The target is NADPH-dependent 7-cyano-7-deazaguanine reductase from Aquifex aeolicus.

Target sequence (residues unprefixed): MEAKEKKYGEIEIEKAQLEAWPNPNPERDYMIEITFPEFTCLCPRSGYPDFATIKIRYIPDKYIVELKSLKLWLNKFRNRYISHEAATNEIYQALYDLLKPRFLEVVGDFHPRGNVHTVVRVRSDENYG

Starting antibody Fv (heavy chain H:, light chain L:, each numbered sequentially): VH: QVQLVQSGAEVKKPGSSVKVSCKASGGNRRLIAISWVRQAPGQGLEYLGYILIFIGATRYNQKFKGRVTITADKSTSTAYMELSSLRSEDTAVYYCARENHTPTSATPLAYWGQGTMVTVSS VL: DVVMTQSPLSLPVTLGQPASISCRSSQSLQTVLGTNLLYWFQQRPGQSPRRLIYKASNRDSGVPDRFSGSGSGTDFTLKISRVEAEDVGVYYCMQDRQSPYTFGQGTKLEIK

The two are predicted to dock like this:
């Protein structure tokens, strides 16, 4: 990698890690909804770009995600070869491990290809036990 | 290296109050969450609540709401637990504990203070 | 609150022999992705609790490999393959699936 040729945004994305902040209202349940409309990754079979809207809904416990870090971290996927299902599950797992929220839902709403529209949904809800 | 250091033992009369401190060092200062757990002599462990030191936000175990007050001084990374209207059954060792928090994981009660014995007797 | 039930409550063991402690929860501790939010603690006489196992089966740093955790859902086990004198103390399970944290009653391990 030619470091002196890198743009400011490229450097920020390379260094990005998900960050947490303290929840200012841990005594009550409330829903946070984050939409990231320009998610992209690469199809592992063809190498063509995949496009998606990532929707994140969670009820925080101790921690909330810092939004700039989330934006940069999601942009790390832009050059990754990863399936729709794997990407959505990886985002879910990273957020769950960082935040340990009372509820988490991650939706990968992928742009249709060949008349097929894939929506991947991962939830922590009460049905699992 | 994460460390939790608590204030010393206290002897109190019924009806009074006690305030125990817990100084946290190490780790990400913004994310210090201190939980309080007590243990009566010969008994098990009982969770009281937690505080996020940096912002002072708290969550209590409902069982103790109204008698327990948890506060913090973020400049010294110190949490305080105050228990009011003391009764003989409040005699216990009071522990503070903290999560192991990394960018990829948060796991509960990983680090414990040494404990503070609070004795309530007339 | 999630009720955590340990058995046995008293466990006399001969040095060098295995020990097994059971913990049951009133609700499943398993998340949708299969993680079990159950934790094991050891409290030696006169000491603070020490976490041994996180997420049902993972040993914390510095915990001897004779300790192992297993189980899923509502049933969990802590095993010590060969009990040593330093293992004397009380063992607690705890859940972090739902607020508040709740602990089992404790299992007192003693050398007979």
């Amino acid at each position: 990698m030619e470091a002196k040729e890198k743009k400011y945004g490229e450097i920020e994305i390379e260094k990005a890690q998900l960050e947490a902040w303290p929840n200012p209202n841990p005594e009550r349940d409330y829903m946070i909804e984050i939409t990231f409309p320009e998610f992209t990754c690469l199809c592992p079979r063809s190498g063509y770009p995949d496009f998606a809207t990532i929707k994140i809904r969670y009820i925080p416990d101790k921690y909330i995600v810092e939004l700039k870090s989330l934006k940069l971290w999601l942009n790390k996927f832009r050059n990754r070869y990863i399936s729709h299902e794997a990407a959505t599950n990886e985002i879910y797992q990273a957020l769950y491990d960082l935040l340990k929220p009372r509820f988490l839902e991650v939706v990968g709403d992928f742009h249709p290809r060949g008349n097929v529209h894939t929506v991947v949904r991962v939830r922590s809800d009460e049905n699992y036990g | 290296q994460v460390q939790l250091v608590q204030s010393g033992a206290e002897v109190k009369k019924p009806g009074s109050s006690v305030k125990v401190s817990c100084k946290a060092s190490g780790g990400n200062r913004r994310l210090i969450a201190i939980s309080w757990v007590r243990q009566a002599p010969g008994q098990g462990l009982e969770y009281l609540g937690y505080i996020l030191i940096f912002i002072g936000a708290t969550r209590y175990n409902q069982k103790f709401k109204g008698r327990v007050t948890i506060t913090a001084d973020k400049s010294t990374s110190t949490a305080y637990m105050e228990l009011s209207s003391l009764r003989s059954e409040d005699t216990a060792v009071y522990y503070c504990a903290r999560e192991n928090h990394t960018p990829t994981s948060a796991t509960p009660l990983a680090y414990w203070g040494q404990g503070t014995m609070v004795t309530v007797s007339s | 609150d999630v009720v955590m039930t340990q058995s046995p409550l008293s466990l006399p063991v001969t040095l060098g022999q295995p020990a097994s402690i059971s913990c049951r929860s009133s609700q499943s501790l398993q998340t949708v992705l299969g993680t079990n939010l159950l934790y094991w603690f050891q409290q030696r006489p006169g000491q603070s609790p020490r976490r041994l196992i996180y997420k049902a089966s993972n040993r914390d740093s510095g915990v001897p490999d004779r300790f192992s955790g297993s189980g899923s859902g509502t049933d969990f086990t802590l095993k010590i393959s060969r009990v040593e004198a330093e293992d004397v103390g009380v063992y607690y399970c705890m859940q972090d699936r739902q607020s508040p944290y709740t602990f089992g009653q404790g299992t007192k391990l003693e050398i007979k």

All structures and outcomes are computed rather than measured, with each effect judged by comparing predicted interfaces.

## Candidate 1: H:Arg30

H:Arg30 to Val replaces a CDR-H1 residue that rests against Trp21 and Pro22. Predicted affinity probably falls, so the starting design remains the template, the best design so far. Valine keeps only Pro22, which suggests that contact with Trp21 is useful here.

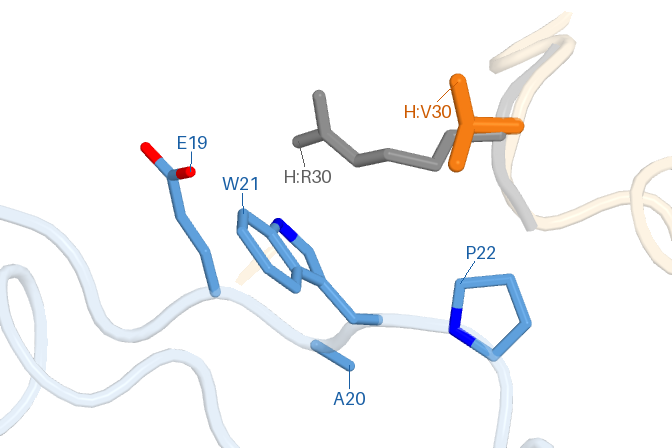
H:Arg30 to Val beside Trp21 and Pro22, with the old side chain gray, the new one orange and target residues blue. These views use one predicted model apiece and draw its polar contacts as dashes; the description keeps to bonds found in a majority of the models.

## Candidate 2: H:Ala57

H:Ala57 to Glu alters a CDR-H2 residue lying against Pro26. The candidate is a far poorer predicted binder. It cannot be placed reliably on the target; a larger, charged group may be hard to accommodate beside the nonpolar proline ring.

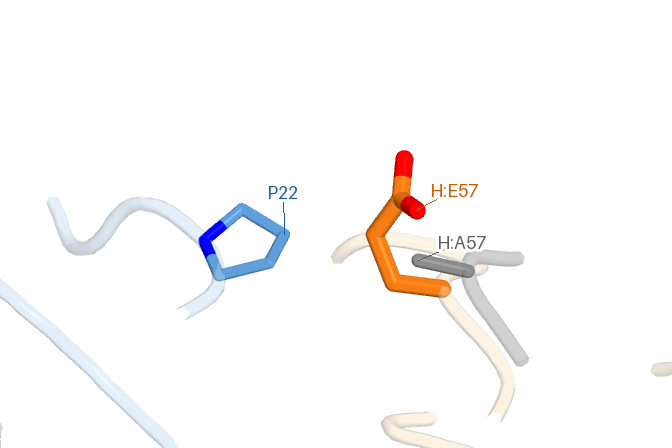
H:Ala57 to Glu with Pro22, the old binder superimposed on the new pose.

## Candidate 3: L:Val32

L:Val32 to Ile enlarges a CDR-L1 residue touching Arg123 and Ser124. Predicted affinity is essentially unchanged, and the template stays. Isoleucine meets Tyr92 instead, apparently an even exchange.

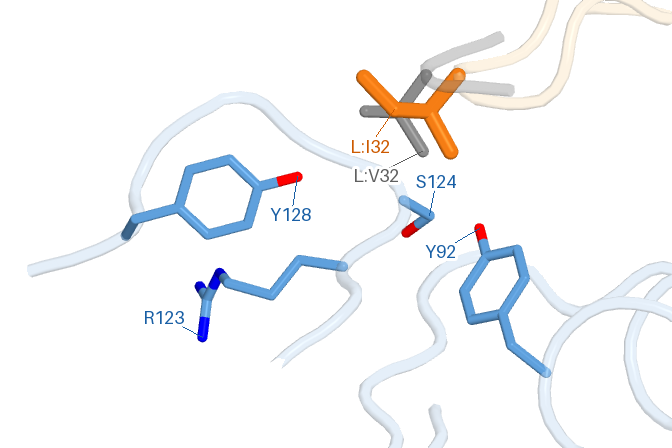
L:Val32 to Ile among Tyr92, Arg123 and Ser124.

## Candidate 4: H:Leu52

H:Leu52 to Ile moves the branch point of a CDR-H2 side chain contacting Pro22 and Lys62. The replacement is predicted to be tolerated, without advantage, and is not kept. Both contacts survive, so either aliphatic shape seems to fit.

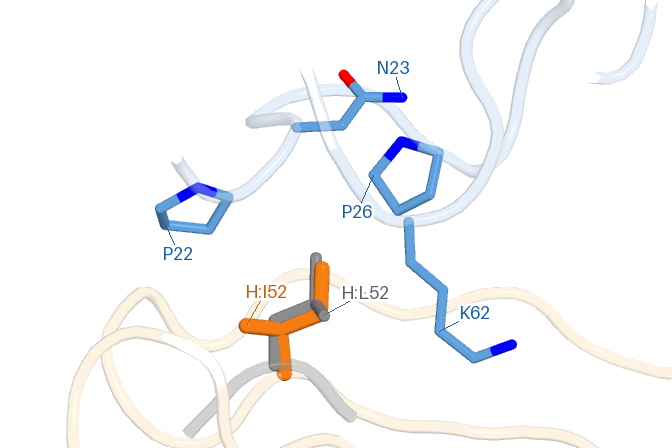
H:Leu52 to Ile near Pro22 and Lys62.

## Candidate 5: H:Tyr50, H:Ala57 and H:Glu99

H:Tyr50 to Arg, H:Ala57 to Leu and H:Glu99 to Trp come together. In CDR-H2, the tyrosine touches Pro26 and Lys62 and hydrogen-bonds to Asp61, while the alanine meets Pro26. The CDR-H3 glutamate forms a salt bridge with Lys62 and a hydrogen bond with Tyr63.

The candidate is expected to be a much weaker binder. No dependable pose emerges. Removing the acidic partner of Lys62 while adding positive charge nearby is a plausible cause, but no single replacement can be blamed.

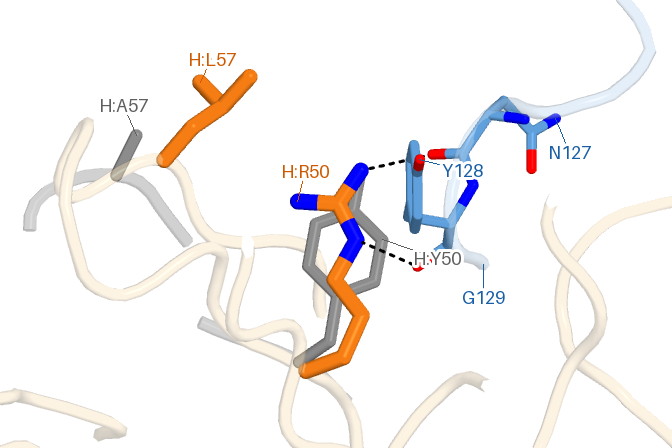
H:Tyr50 to Arg and H:Ala57 to Leu with Asn127, Tyr128 and Gly129, the old binder superimposed on the new pose.

## Candidate 6: H:Ala57

H:Ala57 to Phe puts an aromatic ring where a methyl group meets Pro26. Predicted affinity falls sharply, and the binding geometry becomes uncertain. Since glutamate behaves similarly, size is a likelier difficulty than charge in this template.

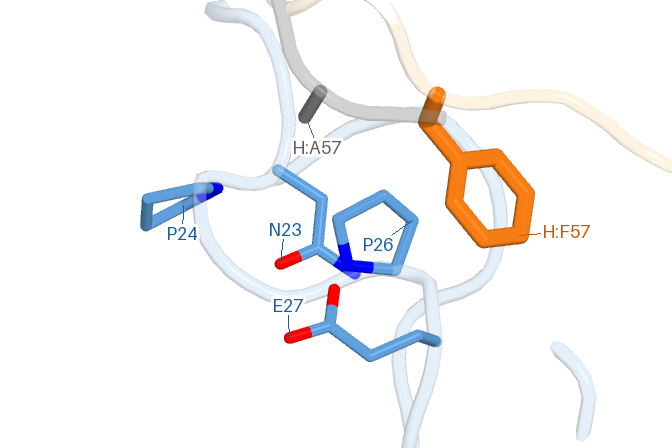
H:Ala57 to Phe near Pro24, Pro26 and Glu27.

## Candidate 7: H:Leu31

H:Leu31 to Val shortens a CDR-H1 residue lying on Ala20, Trp21 and Tyr63. The candidate is predicted to bind about as tightly as the template, which stays. Valine loses Trp21, but H:Phe54 picks up Trp21 and Pro22, perhaps compensating.

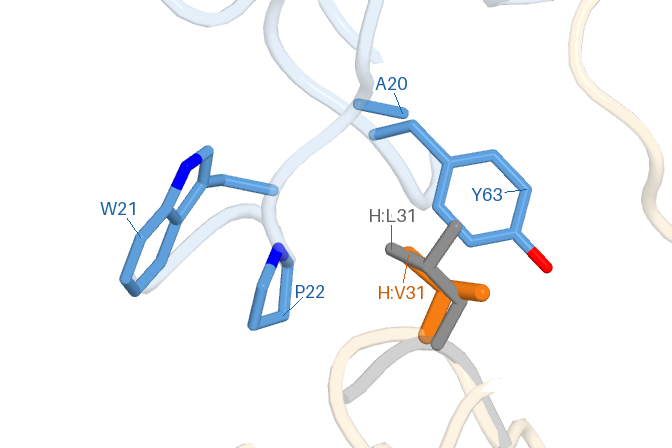
H:Leu31 to Val beside Ala20, Trp21 and Tyr63.

## Candidate 8: H:Glu99

H:Glu99 to Asp shortens the acid that lies against Lys62 and Tyr63, pairing with the lysine's charge and hydrogen-bonding to the tyrosine. This candidate is a better predicted binder and becomes the template.

Aspartate retains only the salt bridge. Elsewhere, L:Leu33 reaches Val122 and L:Asp96 gains a backbone hydrogen bond to Lys100. The shorter acid may preserve the charge pair while letting the light chain settle closer.

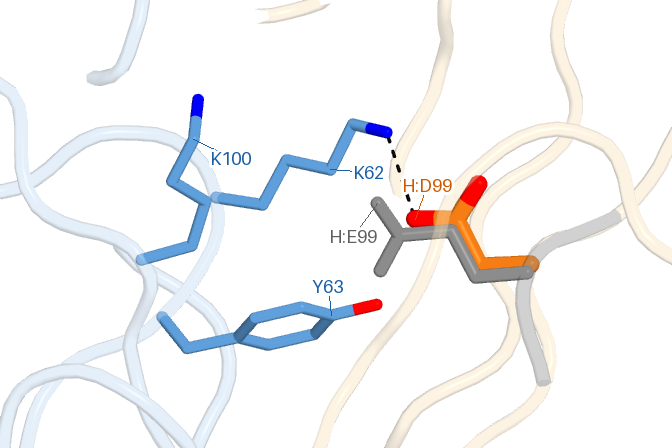
H:Glu99 to Asp with Lys62, Tyr63 and Lys100.

## Candidate 9: H:Arg30

H:Arg30 to Ser removes an arginine that now forms a salt bridge with Glu19, hydrogen-bonds to the Ala20 backbone and leans on Trp21. The result is probably a poorer predicted binder and is set aside. Serine only grazes Pro22 and seems too small to replace those interactions.

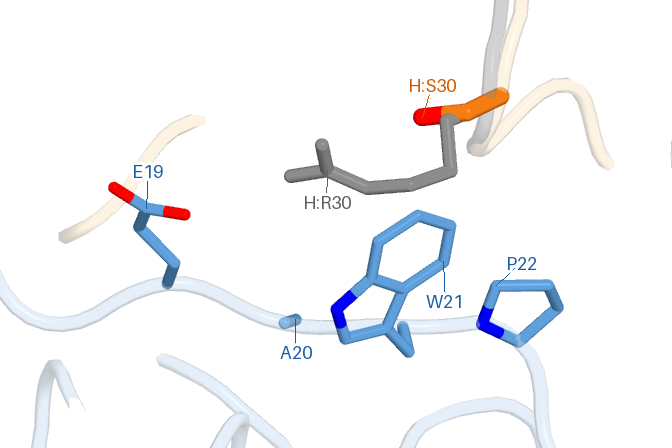
H:Arg30 to Ser near Glu19, Ala20, Trp21 and Pro22.

## Candidate 10: H:Arg30

H:Arg30 to Val returns, now in the template where arginine engages Glu19, Ala20 and Trp21. Predicted affinity holds steady, and arginine stays. Unlike in candidate 1, valine reaches Trp21 as well as Pro22, which may offset the lost polar bonds. A replacement's effect can thus depend on its background.

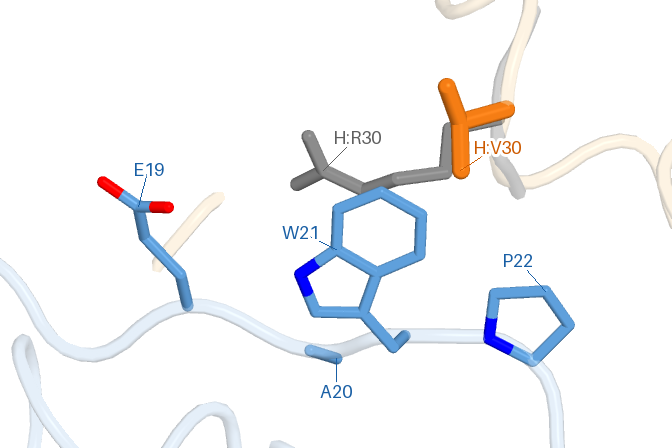
H:Arg30 to Val near Glu19, Ala20, Trp21 and Pro22.

## Candidate 11: H:Arg30

H:Arg30 to Tyr exchanges the same partner of Glu19, Ala20 and Trp21 for an aromatic residue. The replacement is predicted to be tolerated, with no gain, and is not adopted. Tyrosine keeps only Trp21. Across the variants here, outcomes seem to follow contact with that ring more than charge.

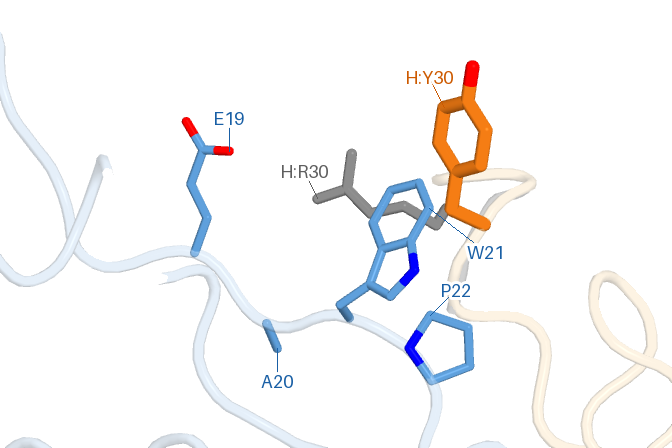
H:Arg30 to Tyr beside Glu19, Ala20 and Trp21.

## Candidate 12: L:Val32

L:Val32 to Ile is repeated, with valine now touching Tyr92, Arg123 and Ser124. The candidate is neither a better nor a poorer predicted binder, so valine remains. Isoleucine keeps Tyr92 and Arg123, and new hydrogen bonds from L:Ser28 to Glu126 and from L:Arg97 to the Ser124 backbone bring no evident benefit.

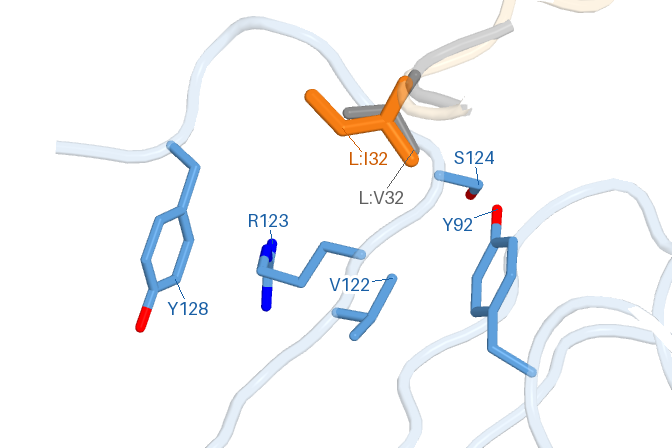
L:Val32 to Ile among Tyr92, Arg123 and Ser124.

## Candidate 13: H:Ala33, H:Thr58 and L:Leu33

H:Ala33 to Val, H:Thr58 to Ala and L:Leu33 to Phe are combined. The CDR-H1 alanine touches Lys62, the CDR-H2 threonine skims Pro26 and Glu27, and the CDR-L1 leucine lies on Tyr92, Gln93 and Val122. Predicted affinity rises, and all three replacements enter the template.

H:Val33 reaches Tyr63 as well as Lys62, while H:Ala58 stays peripheral. L:Phe33 covers the helical residues Asn89 and Tyr92 and the strand residue Val122. Fuller nonpolar packing may explain the gain, although the individual contributions cannot be separated.

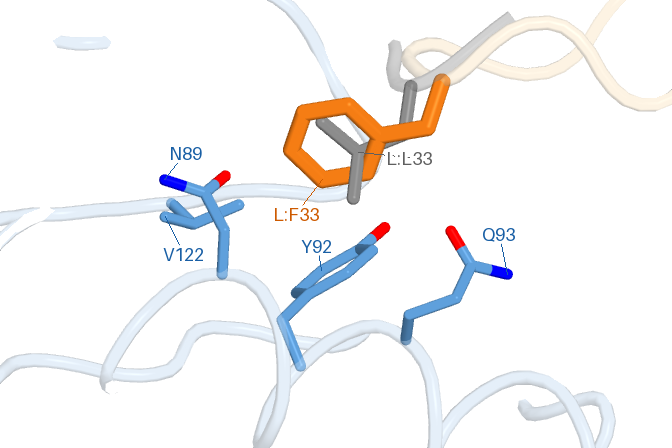
L:Leu33 to Phe with Asn89, Tyr92, Gln93 and Val122.

## Candidate 14: H:Ala57, H:Arg59 and L:Val32

This candidate carries H:Ala57 to Phe, H:Arg59 to Lys and L:Val32 to Gly. The alanine touches Pro26 and the valine Ser124. The CDR-H2 arginine hydrogen-bonds to the Pro26 backbone and pairs with Asp29, but lies against the like-charged Arg102. The combination is predicted to be damaging and is dropped.

H:Phe57 finds room against Pro26 and Glu27 here, but H:Tyr50 loses Pro26 and its bond to Asp61. H:Lys59 stays near Arg102 without the arginine's favorable bonds, and L:Gly32 scarcely reaches the target. Any of these changes could contribute.

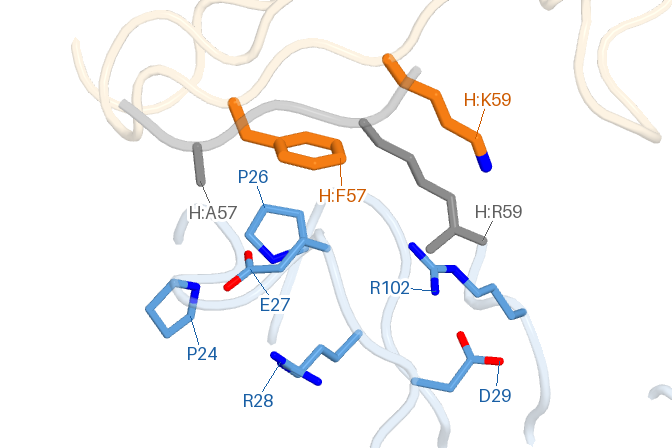
H:Arg59 to Lys and H:Ala57 to Phe near Pro26, Glu27, Asp29 and Arg102.

## Candidate 15: H:Leu31, H:Asn100 and H:Pro103

H:Leu31 to Asp accompanies H:Asn100 to Asp and H:Pro103 to Gly. The leucine contacts Ala20, Trp21, Pro22 and Tyr63. In CDR-H3, the asparagine has no consistent target partner, and the proline brushes Gln17, Leu18 and Leu98.

The candidate is predicted to bind far more weakly. Its placement is unreliable, leaving the cause open: charge on a nonpolar patch could be costly, as could a more flexible CDR-H3.

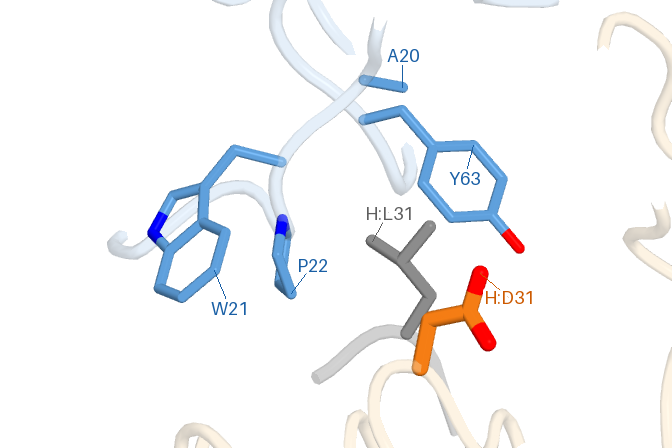
H:Leu31 to Asp with Ala20, Trp21, Pro22 and Tyr63.

## Candidate 16: H:Ile55

H:Ile55 to Tyr changes a CDR-H2 residue resting on Pro22 and Pro24. Predicted affinity is about the same, and isoleucine stays. Tyrosine keeps both prolines, adds Trp21 and Asn23, and hydrogen-bonds to Trp21. These richer contacts do not explain the neutral result.

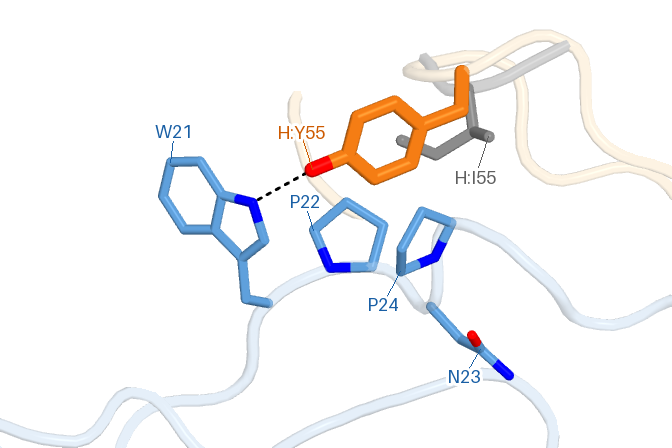
H:Ile55 to Tyr along Trp21, Pro22, Asn23 and Pro24.

## Candidate 17: H:Arg59

H:Arg59 to Tyr replaces the arginine that bonds with Asp29 and the Pro26 backbone while lying against Arg102. The candidate is expected to be a stronger binder and becomes the template.

Tyrosine rests on Pro26, H:Leu52 regains Pro22, H:Ala57 reaches Pro24, and the H:Tyr60 backbone hydrogen-bonds to Glu27. Relief of repulsion from Arg102, which lysine does not offer, may combine with this packing to outweigh the lost bonds.

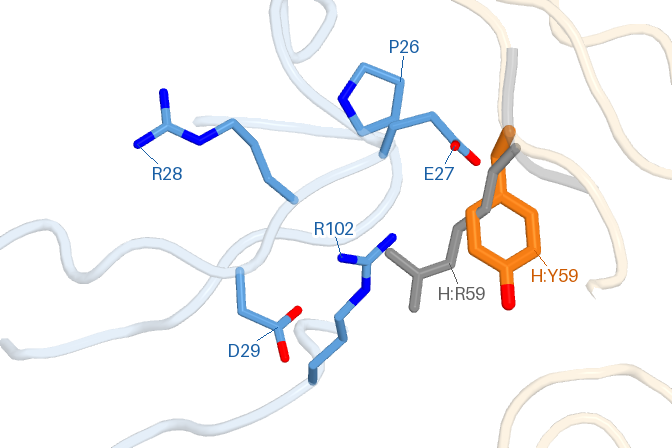
H:Arg59 to Tyr near Pro26, Glu27, Asp29 and Arg102.

## The resulting design

Candidate 17 is the best overall and a far better predicted binder than the starting design. It carries H:Ala33 to Val, H:Thr58 to Ala, H:Arg59 to Tyr, H:Glu99 to Asp and L:Leu33 to Phe.

Final sequence: VH: QVQLVQSGAEVKKPGSSVKVSCKASGGNRRLIVISWVRQAPGQGLEYLGYILIFIGAAYYNQKFKGRVTITADKSTSTAYMELSSLRSEDTAVYYCARDNHTPTSATPLAYWGQGTMVTVSS VL: DVVMTQSPLSLPVTLGQPASISCRSSQSLQTVFGTNLLYWFQQRPGQSPRRLIYKASNRDSGVPDRFSGSGSGTDFTLKISRVEAEDVGVYYCMQDRQSPYTFGQGTKLEIK

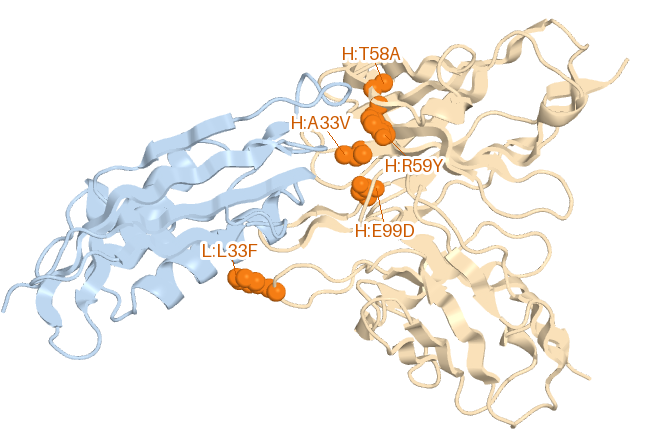
The final complex, with the target pale blue, the binder pale orange and side chains that differ from the start as orange spheres.

## What the target asks of a binder

The predictions favor a short acid, H:Asp99, opposite Lys62, with H:Val33, H:Tyr50, H:Leu52 and L:Tyr101 surrounding that lysine. L:Asp96 similarly pairs with Lys100.

Along Ala20 to Pro26, they favor mostly nonpolar contact: a side chain at H:30 that reaches Trp21, aliphatic residues at H:31 and H:52, isoleucine or tyrosine at H:55, a small alanine at H:57 and an uncharged tyrosine at H:59. Phenylalanine at L:33, beside Tyr92, is supported only in combination with H:Val33 and H:Ala58.

The predictions disfavor bulk at H:57, positive charge at H:59 beside Arg102, and probably serine at H:30. Aspartate at H:31 and loss of the acid at H:99 also appear best avoided, although that evidence comes only from combined replacements.